Scientist: The target is a SUF system NifU family Fe-S cluster assembly protein, with the sequence: MVVDLAADDDLYKAIILEHYSRPPHKGPLPEHTHYDEGINPSCGDEIELFIKVDDDVVQEVNFDGVGCSICLASASMLTKLLRGKTVEEAKEFRQAFKDWITVREPEPSPVDLDELEALGGVRNYPVRIKCALLAWETFEGALRKQSVN

The starting binder is: RAAMRERLRRAYDRGDGEAAQLFPAYALYLLGDPGLRAPSDRLLRRVDDFYRRREPALERAGGGSREAFRRRREEVRRAFDREFVPELLELLA

Modelled complex:
């Protein structure tokens, strides 16, 4: 059993560029309950996350920032994939992605990573792993902070 | 490949650092091409060294003002474009 069609690789690359070019959830979120900023000094990435948690559910997530295509695509994917999850589900999802992207030859993730699988190639480039993870670490940082009054 | 190369070339010609932002997405594209594996590995090691050498200055700027950090980032991105993007354009040719 071998790799699927070359179209799957082309699809993953298109997913990254689409999220970079046209992120669906970019911009401030005025009614956010949680907020944090993340900086990656290795390549100068800078992002903000605006999170609305209601009833232990991540109701809305938006990001803003400047950074490389991997960082911004990962942030955009985060805003799409975590909406509707409970806080605990979102934390588990983040940990599963982090575990999956940080090993050279990963086992299949116990969680369906969805579009994040398009980022798998970055595991071979340690500095780009930081790019892929910045938004996800910022998300966890935001949840550790006290809710915005 | 031809569409990706043209998009990268246009970003490079603008000189505003966007080619450096696009570079990582196109580097992932190169990872799936067996004919470019060795050149890509060499290029990516040089890219890693480039950022590693500049990280302390960018970190210091981040501890200062946001404007200083952003100014230093733009300097790094333009230097990146000059050093690496022409080589990537050749690999994508």
């Amino acid at each position: 059993m071998v790799v699927d069609l070359a179209a799957d690789d082309d699809l993953y690359k298109a997913i990254i560029l689409e999220h970079y070019s046209r992120p669906p959830h970019k911009g401030p979120l005025p009614e956010h309950t949680h907020y944090d900023e993340g900086i990656n000094p290795s390549c100068g990435d800078e992002i903000e996350l605006f999170i609305k948690v209601d009833d232990d559910v991540v109701q809305e997530v938006n990001f803003d920032g400047v950074g490389c295509s991997i960082c911004l695509a990962s942030a955009s994917m985060l805003t799409k994939l975590l909406r509707g999850k409970t806080v605990e589900e979102a934390k588990e999802f983040r940990q599963a992605f982090k575990d999956w992207i940080t090993v050279r030859e990963p086992e299949p993730s116990p969680v369906d990573l969805d579009e994040l699988e398009a980022l798998g190639g970055v595991r071979n480039y340690p500095v780009r792993i930081k790019c892929a993870l910045l938004a996800w670490e910022t998300f966890e940082g935001a949840l550790r902070k006290q809710s915005v009054n | 490949r031809a569409a990706m190369r043209e998009r990268l070339r246009r970003a490079y010609d603008r000189g505003d650092g966007e080619a450096a932002q696009l570079f990582p997405a196109y580097a992932l594209y190169l990872l799936g091409d067996p004919g470019l594996r060795a050149p890509s590995d060499r290029l990516l090691r040089r890219v890693d060294d480039f950022y590693r050498r500049r990280e302390p200055a960018l970190e210091r700027a981040g501890g200062g003002s946001r404007e200083a950090f952003r100014r230093r980032r733009e300097e790094v991105r333009r230097a990146f474009d000059r050093e690496f993007v022409p080589e990537l354009l050749e690999l994508l040719a």

Colleague: All structures and binding effects here are computed predictions rather than measurements.

Scientist: The first round swaps binder Arg73 to Tyr. In helix 4, this arginine salt-bridges target Glu46, hydrogen-bonds to the Gly44 backbone and rests against Gly44 and Val66. What happens?

Colleague: Predicted binding is greatly reduced, with no reliable pose. Tyrosine probably cannot replace arginine's long, charged array of hydrogen-bond donors. The starting design remains the reference, our best so far.

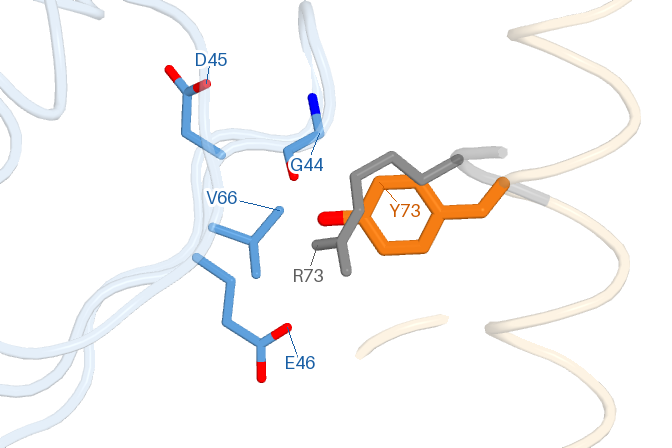
Arg73 to Tyr, overlaid on the earlier pose near target Gly44, Glu46 and Val66, with the old side chain gray, the new orange and target residues blue. Here and below, any dashes link polar atoms that lie close in one sampled model; some don't hold up in repeat predictions, and the text doesn't count them.

Scientist: What about Leu22 to Trp, in helix 2? The leucine touches target Tyr20.

Colleague: The variant is predicted to bind far more weakly and has no convincing placement. The indole may be too bulky there.

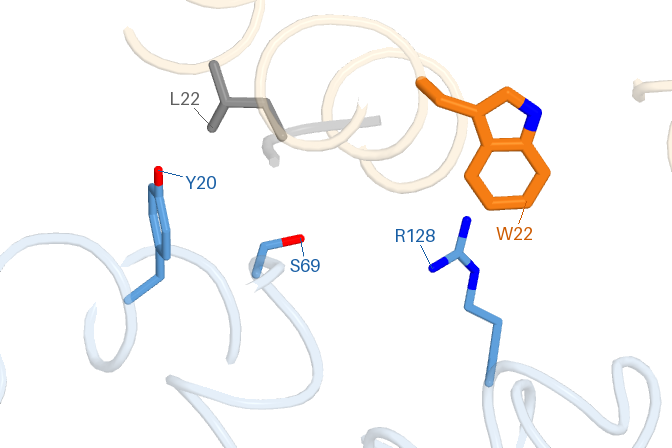
Leu22 to Trp, overlaid on the earlier pose near target Tyr20, Ser69 and Arg128.

Scientist: Next come Asp41 to Tyr and Phe69 to Ile. Asp41, in helix 3, grazes target Tyr125; Phe69, in helix 4, lies against target Ile39 and Gly44.

Colleague: Predicted affinity falls sharply, and the pose is uncertain. Isoleucine may cover that surface less well than a flat ring, but either swap could be responsible.

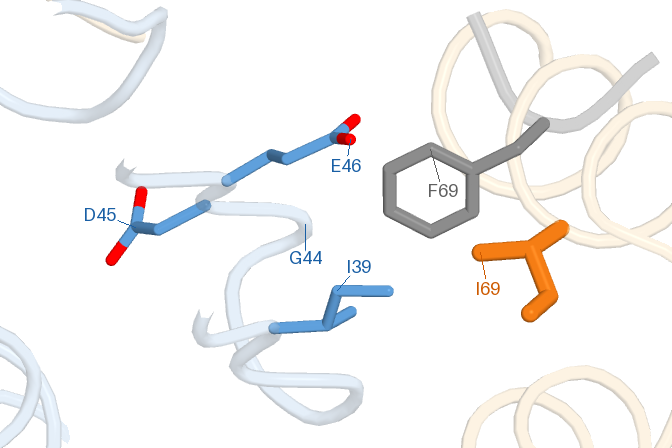
Phe69 to Ile beside target Ile39 and Gly44.

Scientist: And Arg1 to Met, at the binder's N-terminus, where there is no lasting target contact?

Colleague: Predicted binding is improved, making this the reference. Methionine has no stable contact either, and binder Leu31 loses touch with target Tyr125, so the contacts don't explain the gain.

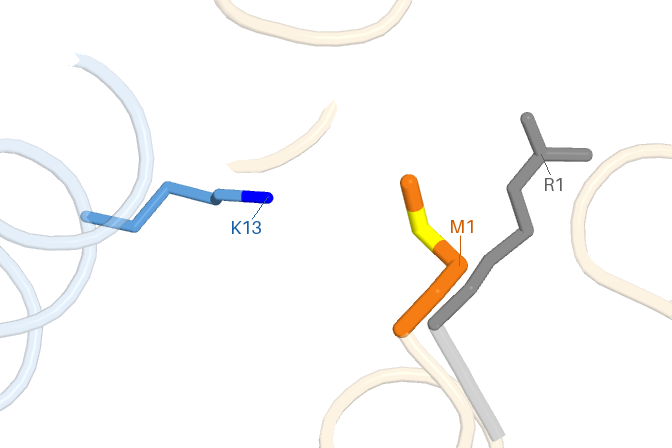
Arg1 to Met near target Lys13.

Scientist: Arg54, in helix 3, also lacks a steady target partner. How does Arg54 to Glu fare?

Colleague: The modelled interaction gets much weaker, with no dependable pose. No direct contact accounts for that, though reversing the charge might disturb the binder's own helices. Met1 remains our only retained swap.

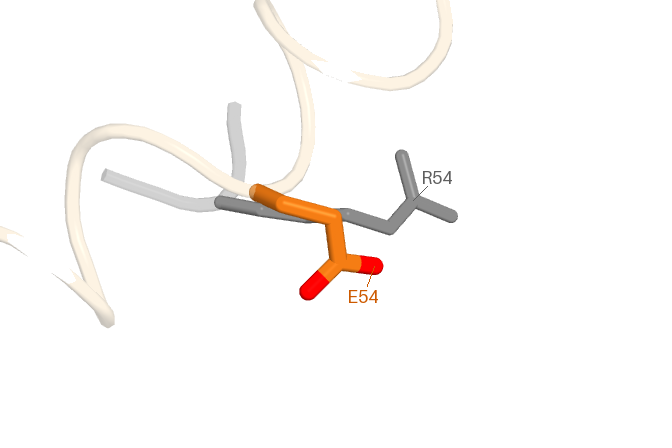
Arg54 to Glu, with no target residue close enough to show.

Scientist: Suppose we combine Glu18 to Leu and Leu22 to Met in helix 2. Glu18 hydrogen-bonds to target Tyr20, which Leu22 also touches.

Colleague: The pair is predicted to impair binding severely, leaving the placement unclear. Leucine cannot make that hydrogen bond, and methionine may fit less snugly, but their effects can't be separated.

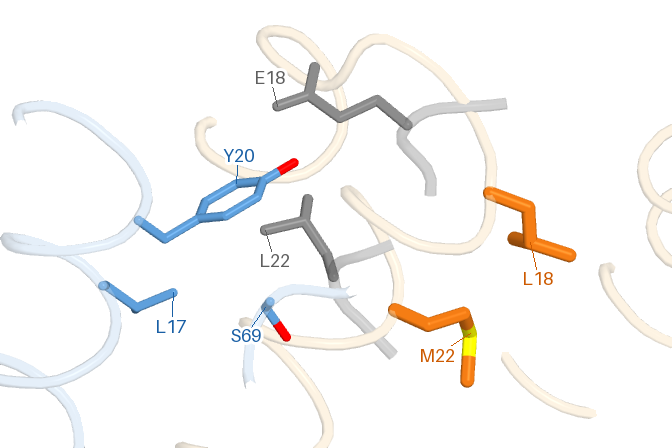
Glu18 to Leu and Leu22 to Met, overlaid on the earlier pose near target Leu17, Tyr20 and Ser69.

Scientist: Now Phe23 to Asn with Arg73 to Glu? Phe23, in helix 2, only brushes target Tyr125, while Arg73 holds target Glu46, Gly44 and Val66.

Colleague: Predicted affinity falls steeply, and no trustworthy pose emerges. Glutamate would plausibly repel Glu46, although losing Phe23 could also loosen the binder's core.

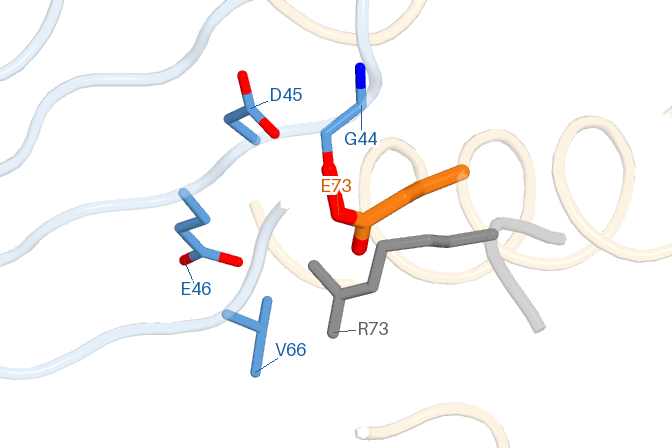
Arg73 to Glu beside target Gly44, Asp45, Glu46 and Val66.

Scientist: What of Arg73 to Lys alone, facing those same target residues?

Colleague: It too is predicted to bind far more weakly, without a settled pose. Positive charge seems insufficient: arginine's longer reach and forked tip may be needed to engage both Glu46 and the Gly44 backbone.

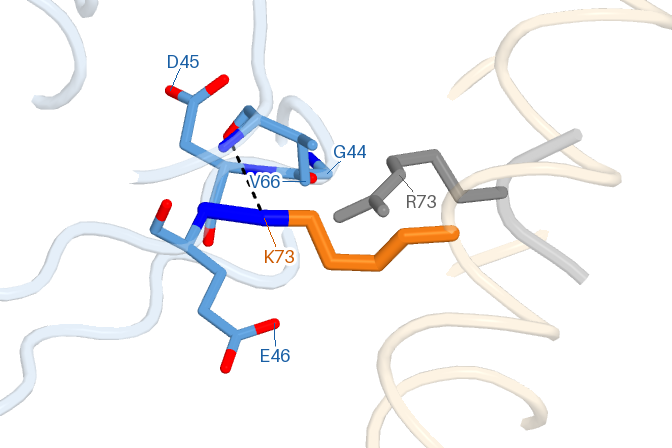
Arg73 to Lys beside target Gly44, Asp45, Glu46 and Val66.

Scientist: Take Tyr51 to Phe, in helix 3. The tyrosine sits against target Cys43.

Colleague: Predicted binding is greatly reduced, and the pose becomes doubtful. Only the hydroxyl is removed, which suggests it matters, yet it had no evident hydrogen bond to the target.

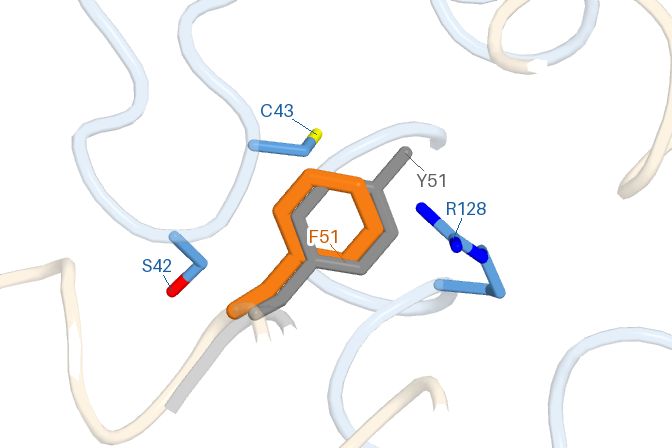
Tyr51 to Phe near target Ser42, Cys43 and Arg128.

Scientist: How about Asp48 to Arg plus Glu59 to Arg? These helix 3 acids touch target Val127 and Pro41, respectively.

Colleague: The modelled interaction gets far weaker, with no credible pose. Added positive charge may sit badly near target Arg128 and Lys130, though neither swap is tested alone. The Met1 design is still the reference.

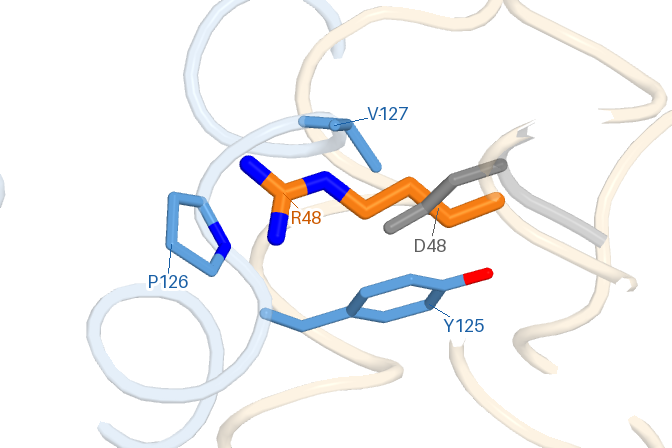
Asp48 to Arg, overlaid on the earlier pose near target Tyr125, Pro126 and Val127.

Scientist: In helix 4, consider Arg66 to Lys and Arg77 to Trp. Arg66 salt-bridges target Glu37 and Glu46 and touches Ile39; Arg77 hardly reaches target Val66.

Colleague: Together they are predicted to improve binding, and both join the reference. Lys66 keeps only the Glu37 bridge. Trp77 hydrogen-bonds to the target's Cys43 backbone and covers Val66 and Gly67. Elsewhere, binder Phe69 gains target Pro41, while binder Gln21 loses its hydrogen bond to target Tyr20. An indole plausibly suits this patch of small side chains and accessible backbone, but the credit belongs to the pair.

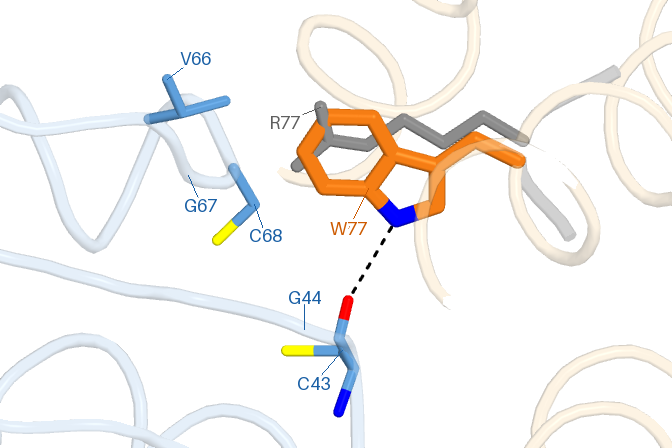
Arg77 to Trp beside target Cys43, Val66 and Gly67.

Scientist: And Glu55 to Arg, in helix 3? The glutamate touches and hydrogen-bonds to target Ser42.

Colleague: Predicted binding is essentially unchanged, so the reference stays. Arginine keeps the packing without the hydrogen bond, suggesting that bond is dispensable.

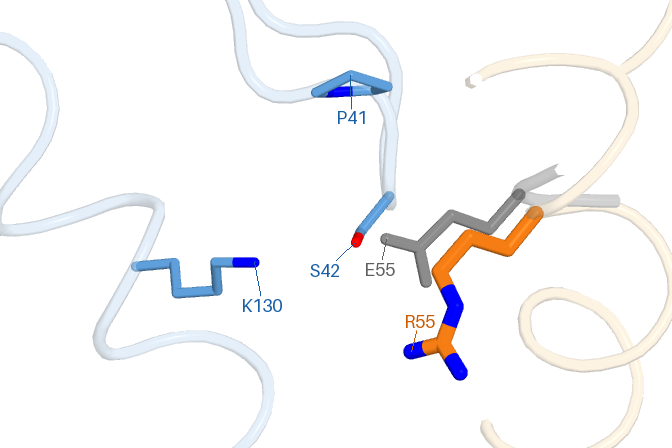
Glu55 to Arg near target Pro41, Ser42 and Lys130.

Scientist: Then Leu22 to Tyr with Glu55 to His? Leu22 touches target Tyr20 and hydrogen-bonds through its backbone to target Ser69; Glu55 engages Ser42 as before.

Colleague: Predicted affinity falls a long way, so we keep neither. His55 rests on target Pro41 and Ser42, but Tyr22 holds no steady contact. Binder Arg7 loses its hydrogen bond to target Ser21, and binder Gln21 loses its Tyr20 packing and Gly67 backbone bond. I suspect Tyr22, since every variant replacing Leu22 has suffered, though His55 may contribute.

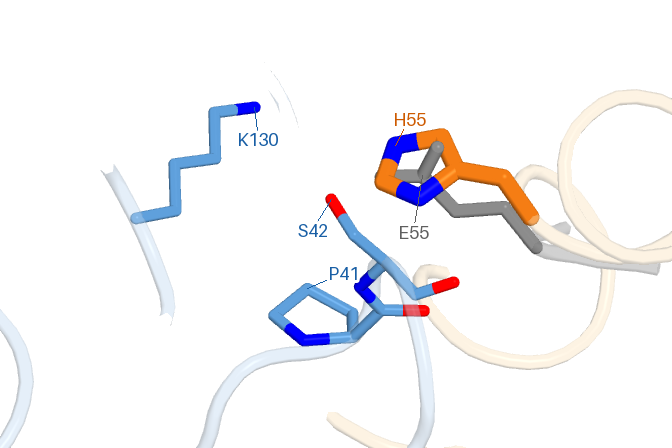
Glu55 to His near target Pro41, Ser42 and Lys130.

Scientist: What does Tyr29 to Gln do? This helix 2 tyrosine leans on target Lys13.

Colleague: The design is predicted to bind more tightly and becomes the reference. Gln29 still touches Lys13. Binder Gln21 regains its Tyr20 hydrogen bond and meets target Cys68, and binder Asp41 hydrogen-bonds to target Tyr125. The binder's Gln21, Leu22 and Ala27 lose contacts with target Gly67, Ser69 and Tyr125, respectively. The slimmer side chain perhaps lets the helix settle differently.

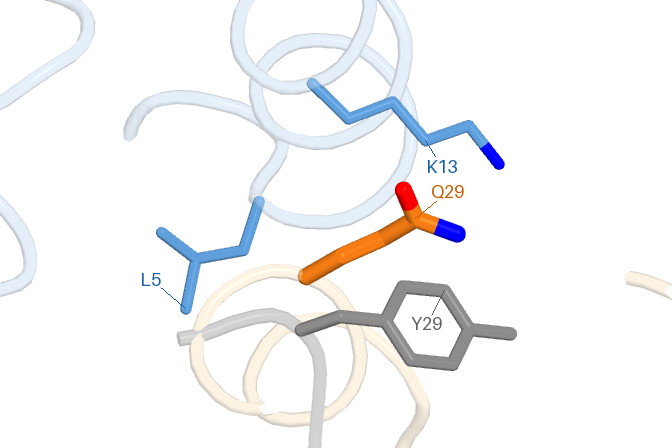
Tyr29 to Gln near target Leu5 and Lys13.

Scientist: How does Gln21 to Arg compare? In helix 2, Gln21 hydrogen-bonds to target Tyr20, touches Tyr20, Gly67 and Cys68, and binds Ser69 through its backbone.

Colleague: Predicted affinity holds about level, and the reference stands. Arginine loses Tyr20 but keeps the rest. Binder Leu28 lets go of target Tyr125, and binder Trp77 of target Gly44 and Gly67. The backbone bonds to Ser69 may matter more than this side chain's identity.

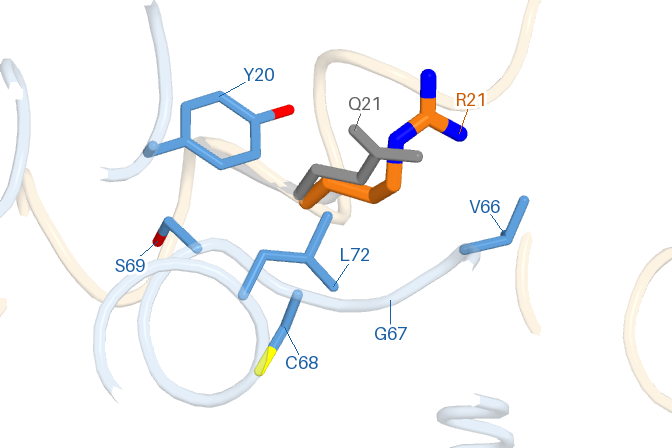
Gln21 to Arg near target Tyr20, Gly67, Cys68 and Ser69.

Scientist: And Arg7 to Trp together with Gln21 to Arg? Arg7, in helix 1, hydrogen-bonds to target Ser21, and Gln21 has the contacts just described.

Colleague: Predicted binding is again about the same, so neither is kept. Trp7 lies across target Leu17, Tyr20 and Ser21, and Arg21 now touches Tyr20 too. The binder's Met4, Glu18 and Gln29 gain contacts with target Lys13, Tyr20 and Asp9, respectively. The extra contacts may merely offset the hydrogen bonds lost at positions 7 and 21.

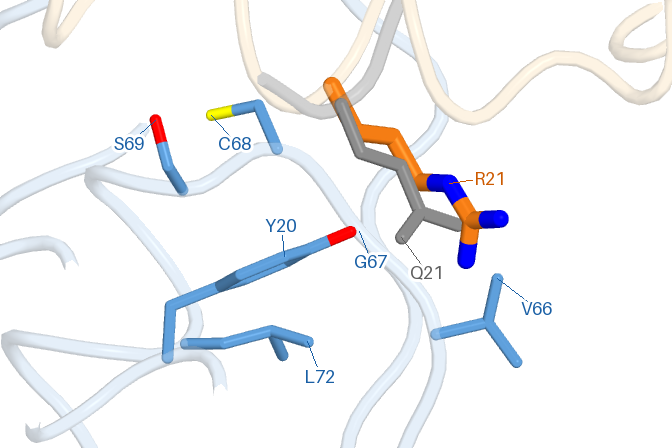
Gln21 to Arg near target Tyr20, Gly67, Cys68 and Ser69.

Scientist: Which design is best overall?

Colleague: The one carrying Arg1 to Met, Tyr29 to Gln, Arg66 to Lys and Arg77 to Trp. It has a confidently modelled interface and is predicted to bind far more tightly than the start.

Its sequence is: MAAMRERLRRAYDRGDGEAAQLFPAYALQLLGDPGLRAPSDRLLRRVDDFYRRREPALERAGGGSKEAFRRRREEVWRAFDREFVPELLELLA

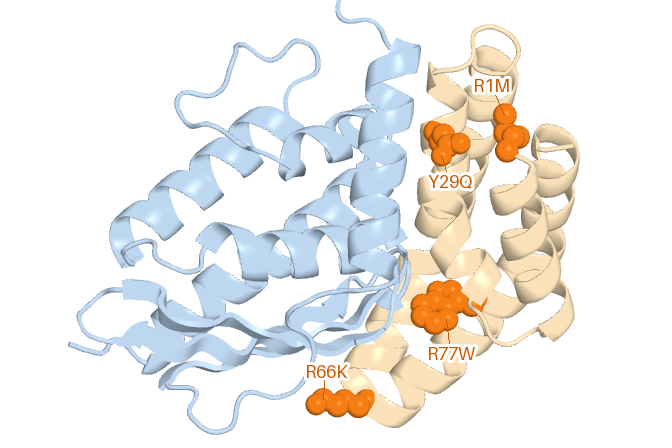
The final complex, with the target pale blue, the binder pale orange and side chains differing from the start as orange spheres.

Scientist: So what does this target want from a binder?

Colleague: In helix 2, the predictions favor backbone hydrogen bonds to target Ser69, leucine at 22 against target Tyr20, and glutamine over tyrosine at 29. Binder Pro24 and Leu28 supply nonpolar packing around target Ile70.

In helix 3, they favor tyrosine at 51 against target Cys43, with Asp41 and Asp48 hydrogen-bonding to target Tyr125 and the Val127 backbone. In helix 4, they favor arginine at 73 for target Glu46 and Gly44, and, judging from paired swaps only, Phe69 against target Ile39, Lys66 by target Glu37 and Trp77 over target Val66 and Gly67.

Binder positions 21 and 55 tolerate arginine. The predictions argue against replacing Arg73, even with lysine, putting large rings at 22, removing Tyr51's hydroxyl, or reversing charge at 54 or at 48 and 59 together.